Mutating a minibinder against an AraC/XylS-type protein

The target was an HTH araC/xylS-type domain-containing protein from Gammaproteobacteria.

Target sequence: MQPRPIAETSSPFPSPTQGLDWGNDHHHARIANVLRHMQAHFAEPLDINALADIASMSQSSLHQHFNAVTNASPLQYIKAIRLHRAQHLLSDSQLSVSEAAWEAGYQSLSQFSREYKRLFGDVPSRAVGSVVG

Starting binder sequence: MKFYENMSSFERANFLLAAIKEIKRRFERSGESSSNSAMAVEIAKQLSKLADNLERLIEEGNSDSEKFENILELLTVLFENKIWMLQP

Predicted structure:
């Protein structure tokens, strides 16, 4: 038996194949690029055409494969990123409710409060403690 | 957090697999969490599904490094977005 290179050997045994992909292998990398772009630009207005271009997909194909990966639309997903970011900002007690909403890309405090409560079950001011109205 | 920034792909995969096992355990025990968003639950399920696929590729010694990397990158992005943490 000859010695072999020690690089990258993680398992001596093949595993049974079961649902390795949620669809086409080619789409995993494209959707990851879309998600990465959305994470870097979550505070900017959502531009479906730009996301489709990043994915090299039609808008219809983008929605289909994005949903297959995330179980959400791009709009639903970016709202979750924004609200999660805002919750972090509020927990630091460094920003007011309005400042956290603005930093997360919201231009309407009432919309922010409504969506925040829908997602987290409580109003944003509770995350800051009791010091911010 | 970028503490895994200097990890190899294999090391990062094992870190994420361990983290996702804990996420799954937390969701399984947290039936009391009435404010979990539907999206947080679905993202956690997708994290689990990707982790299972990645673990299977590791066990197979899969020489298709592009497939492994693509799944790993998608898993990384979904984990880093922290949407799965949206619960009380």
């Amino acid at each position: 038996m000859q010695p072999r290179p020690i690089a990258e050997t993680s398992s001596p045994f093949p595993s049974p194949t079961q649902g390795l992909d949620w669809g086409n292998d080619h789409h995993h990398a494209r959707i990851a690029n879309v998600l990465r772009h959305m994470q870097a630009h979550f505070a900017e207005p959502l531009d479906i055409n730009a996301l489709a271009d990043i994915a090299s997909m039609s808008q219809s194909s983008l929605h289909q494969h994005f949903n297959a990966v995330t179980n959400a639309s791009p709009l639903q997903y970016i709202k979750a990123i924004r609200l999660h970011r805002a919750q972090h900002l509020l927990s630091d007690s460094q920003l007011s409710v309005s400042e956290a909403a603005w930093e997360a890309g919201y231009q309407s405090l009432s919309q922010f409060s409504r969506e925040y409560k829908r997602l987290f079950g409580d109003v944003p001011s509770r995350a800051v403690g009791s010091v911010v109205g | 957090m970028k503490f895994y920034e200097n990890m190899s792909s294999f090391e990062r995969a094992n870190f994420l697999l361990a983290a996702i096992k804990e996420i799954k355990r937390r969701f399984e025990r947290s039936g009391e969490s009435s404010s979990n968003s539907a999206m947080a639950v679905e993202i956690a399920k997708q994290l689990s599904k990707l982790a299972d696929n990645l673990e299977r590729l590791i066990e197979e010694g899969n020489s298709d490094s592009e497939k492994f990397e693509n799944i790993l990158e998608l898993l990384t992005v979904l984990f880093e977005n922290k949407i799965w943490m949206l619960q009380p």

All structures and binding effects below were predicted by a model, and experiments might show something different.

The first variant, N81S+M85F, was strongly favored by the calculation over the starting design. Binder N81, on helix 4, had packed against target Y77 and hydrogen-bonded to it, whereas the smaller serine only grazed target Q39, Y77 and R85. In the following loop, F85 brushed target H84 just as methionine had. Elsewhere, binder N70 lost contact with target A29, while binder I83 gained packing against target I81 and H84. Better seating of that isoleucine may explain the gain, though neither mutation could be credited alone. This variant became the parent.

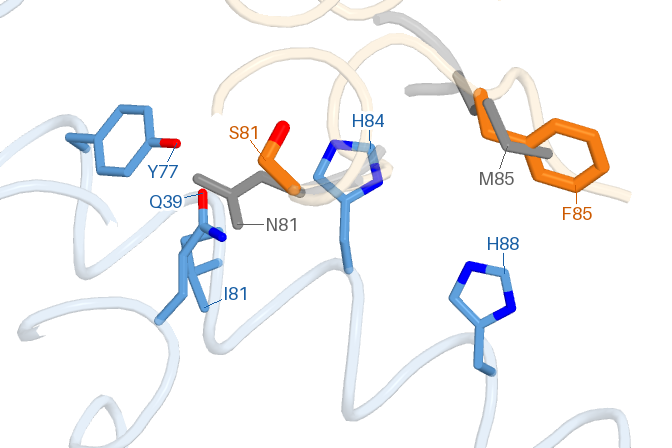
N81S+M85F near target Y77, I81 and H84, with old side chains in gray, new ones in orange and target residues in blue. In every panel, a dashed line is a polar contact in that particular model; the text follows the consensus of the predictions, so the two can differ.

With Q46Y, predicted affinity decreased sharply. The parent's glutamine, on helix 3, lay against target V69, T70 and N71. Tyrosine kept V69 and reached L20 but left the other two, and hydrogen bonds from binder E42 to target N71 and from binder N70 to the backbone of target D25 disappeared. The bulky ring probably disturbed the fit of its polar neighbors.

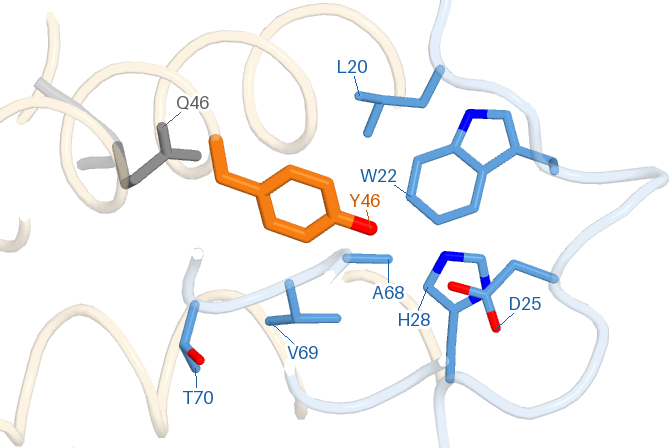
Q46Y with target residues including L20, V69 and T70.

I83V came out behind in the prediction. From the loop after helix 4, the binder's isoleucine had packed against target Y77, A80, I81 and H84, with a backbone hydrogen bond to H84. Valine, one carbon shorter, lost Y77 and the hydrogen bond, suggesting that this largely hydrophobic patch needed the full reach of isoleucine.

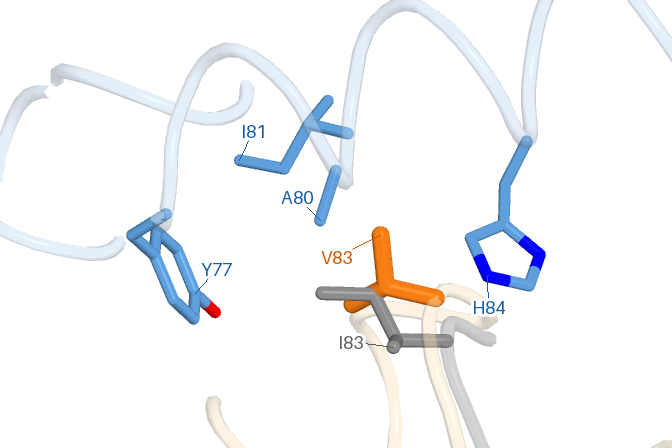
I83V with target Y77, A80, I81 and H84.

L74Q was far inferior to the parent by the score. Binder L74, on helix 4, had rested against target H28, A32 and V69. With glutamine, the model could not place the binder reliably, so there were no new contacts to interpret. Burying an amide among mostly nonpolar groups strips away its water without replacing the hydrogen bonds, a plausible cost here.

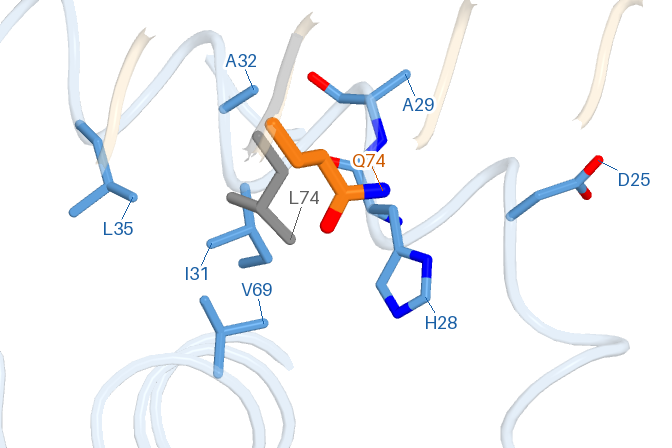
L74Q laid onto the parent's pose, with target residues including H28, A32 and V69.

The calculation heavily disfavored V77Q. One helical turn beyond L74, the binder's valine had packed against target L35 and R36, whose long side chain offers a nonpolar stem despite its charged tip. The variant had no dependable binding mode. Glutamine was presumably too long or too polar for the site.

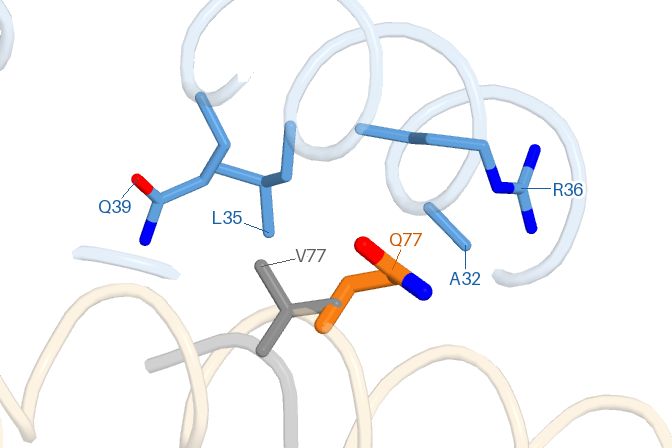
V77Q with target A32, L35, R36 and Q39.

E66K+Q87M left predicted affinity essentially unchanged. Binder position 66, on helix 4, made no lasting contact with either charge. In the binder's tail, Q87 had touched the target's own Q87, and methionine gave this up. Neither position seemed to contribute much, and the parent was retained.

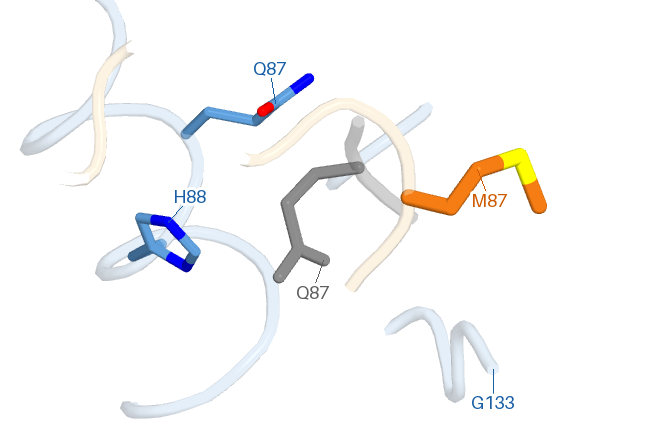
Q87M with target Q87, H88 and G133.

S81H+F85Q was inferior by the score. Histidine made richer contacts than serine, packing against target L35, Q39 and Y77 and hydrogen-bonding to Q39, Y77 and the L35 backbone. Binder Q85 remained peripheral, skimming target H84 and G133. However, binder I83 lost target I81 and H84, and binder S37 lost target L119. The new polar contacts may not have repaid the lost packing, although the two mutations' effects could not be separated.

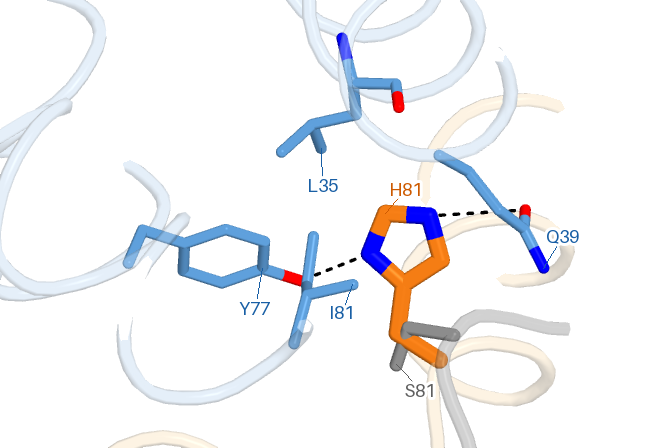
S81H with target L35, Q39, Y77 and I81.

Predicted affinity decreased with I83A. Alanine held none of the isoleucine's contacts with target Y77, A80, I81 and H84, and the binder shifted on the target. As with valine, the likely cause was too little nonpolar surface to fill the patch.

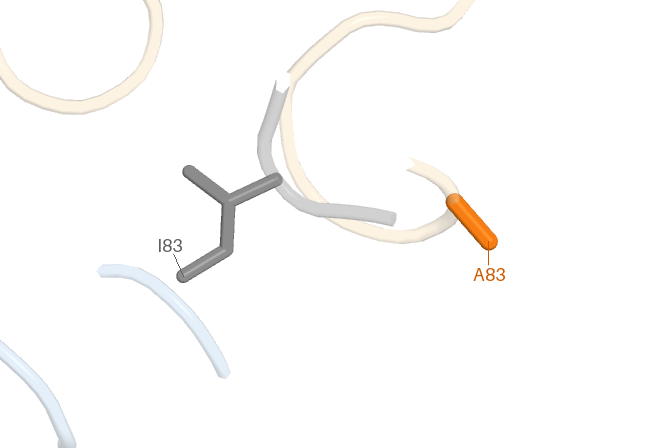
I83A, with the parent laid onto the new pose and no target residue near enough to draw.

S81Q was disfavored by the calculation. Where serine had made only glancing contact, glutamine packed against target L35, Q39 and Y77 and hydrogen-bonded to Y77 and the L35 backbone. These contacts alone did not explain the decline. Designs with asparagine, histidine or glutamine here all trailed the serine parent, so crowding or the cost of burying a larger polar group may have outweighed the hydrogen bonds.

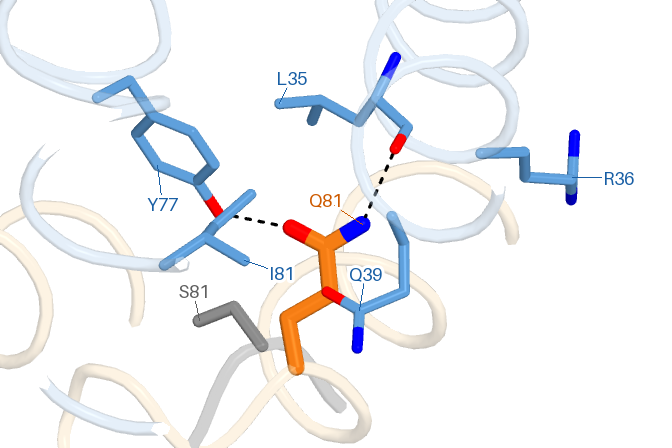
S81Q with target L35, R36, Q39, Y77 and I81.

L74F+T76V came out far behind in the prediction. In the parent, binder L74 had packed against target H28, A32 and V69, while T76, on the same helix, only just reached target R36. No reliable arrangement emerged for the variant. An oversized ring at 74 was the likelier culprit, which together with L74Q would imply that both shape and hydrophobicity mattered, but T76V may have contributed.

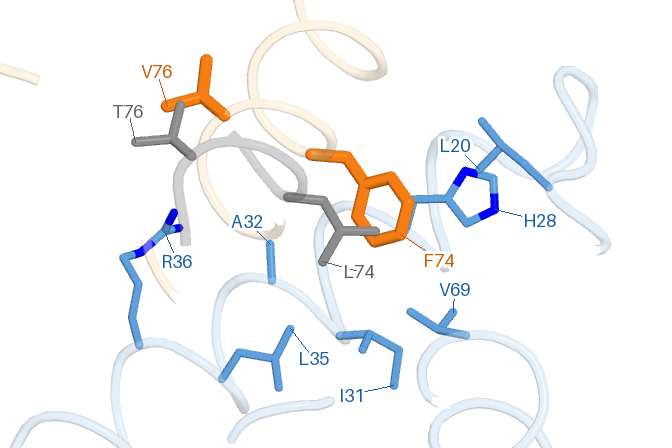
L74F+T76V with target residues including H28, A32, R36 and V69.

For S37V+Q46L, predicted affinity decreased steeply. Binder S37, in the loop before helix 3, had packed against target L119, which valine merely brushed. Leucine at 46 kept target V69 and T70 but lost N71, and binder E42 also stopped packing against N71. Q46Y had weakened contact with the same asparagine, hinting that glutamine's slim, polar side chain suited this spot, though S37V could have shared the blame.

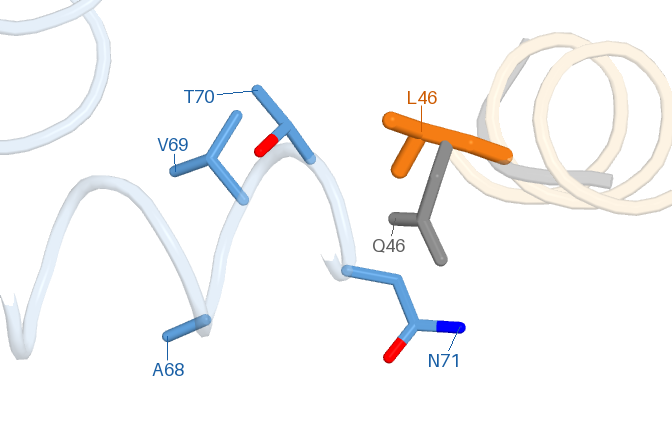
Q46L with target A68, V69, T70 and N71.

I83N was inferior to the parent by the score. The polar asparagine abandoned the isoleucine's patch and only grazed target H88. The binder shifted, with its W84 and F85 finding target R85 and Y77, respectively, while its S37 and M39 lost target L119 and Q76. The new contacts apparently could not replace a well-fitting hydrophobic side chain at 83.

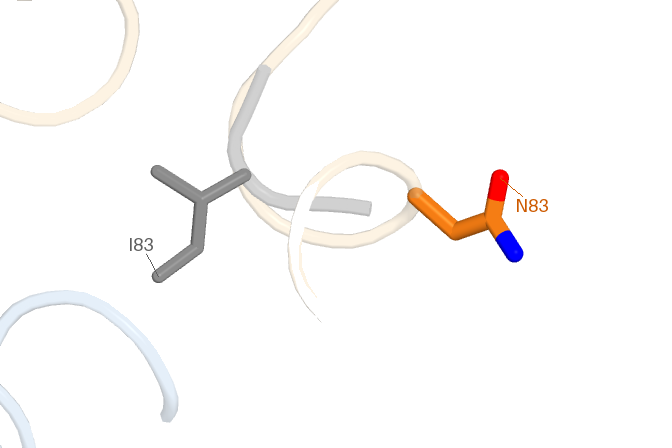
I83N, with the parent superimposed on the new pose and no target residue within drawing range.

I43K was strongly disfavored by the calculation. Binder I43, on helix 3, had packed against target T70 and Y77, and the lysine variant could not be positioned with confidence. Forcing a charge into a snug, uncharged contact was probably too costly.

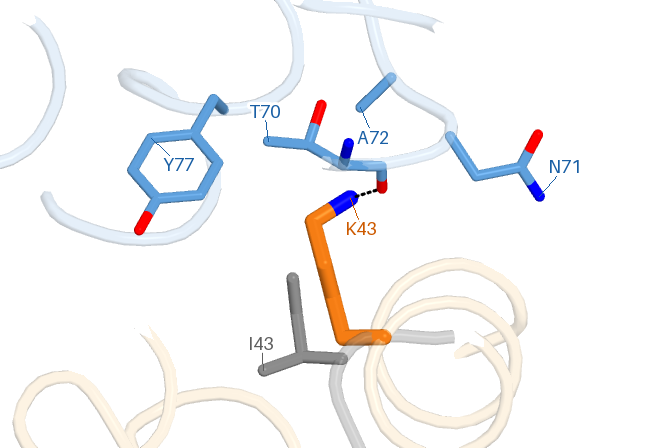
I43K with target T70, N71, A72 and Y77.

P88A came out about level in the prediction. Neither proline nor alanine at the binder's C-terminus made persistent contact with the target, consistent with the lack of effect. The parent stayed as it was.

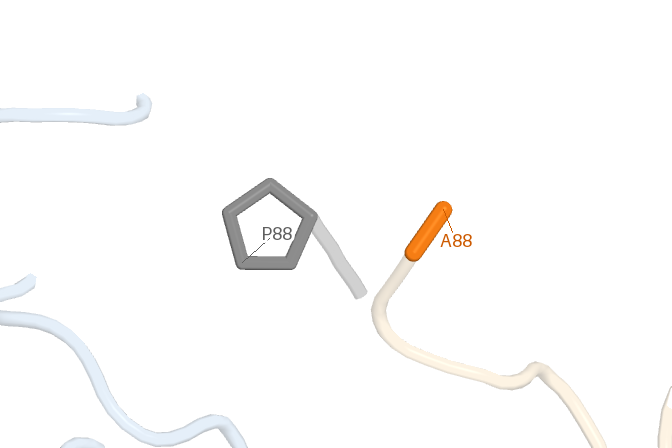
P88A, with the parent laid onto the new pose and no target residue close enough to show.

Predicted affinity increased with M39I. On helix 3 of the binder, isoleucine packed against target A72, Q76 and A80, just as methionine had, so the contacts did not reveal the reason. A branched, less flexible side chain may have fitted more closely or lost less freedom on binding. This variant became the new parent.

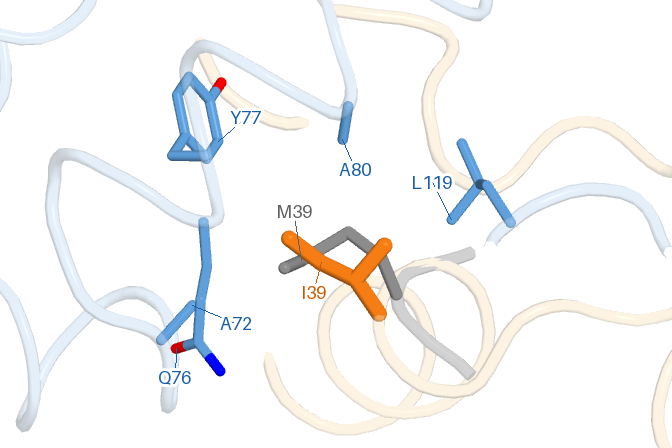
M39I with target residues including A72, Q76 and A80.

K67E+E73V came out behind this parent in the prediction. On helix 4, binder K67 had lain against target W22 and D25, and glutamate lost W22 while placing a negative charge beside D25. Binder E73 had formed a salt bridge with target R36, whereas valine only skimmed A32 and R36. Both mutations plausibly worsened the charge match, but their shares were unresolved.

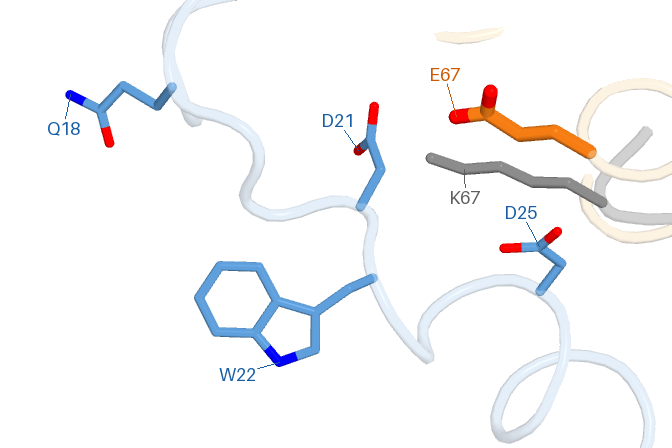
K67E with target Q18, D21, W22 and D25.

The best design overall carried M39I+N81S+M85F. It was far superior to the start by the score, and its interface was predicted with confidence.

Final binder sequence: MKFYENMSSFERANFLLAAIKEIKRRFERSGESSSNSAIAVEIAKQLSKLADNLERLIEEGNSDSEKFENILELLTVLFESKIWFLQP

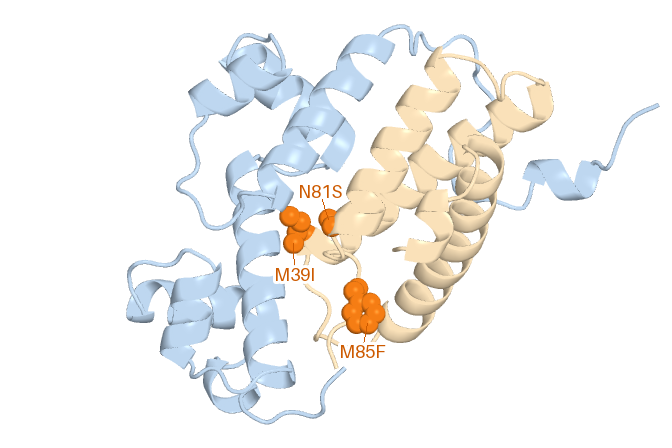
The final complex, with the target in pale blue, the binder in pale orange and side chains that differ from the start as orange spheres.

For this target, the predictions favored a closely fitted aliphatic core on the binder: I43 against target T70 and Y77, L74 against H28, A32 and V69, V77 against L35 and R36, and I83 against Y77, A80 and I81. Binder L78 also packed against target L35 and Y77, but was never varied. At binder position 39, isoleucine was preferred to methionine.

Around that core, the predictions favored keeping binder Q46 and the untested E42 beside target N71, and a small serine at binder position 81. On evidence from paired mutations only, they also supported retaining binder S37, F85, a positive K67 near target D25 and a negative E73 opposite target R36. Binder positions 66, 87 and 88 appeared tolerant. They argued against polar or charged residues in the core, shorter side chains at 83, aromatic bulk at 46 and probably 74, and enlarging residue 81 for the sake of extra hydrogen bonds.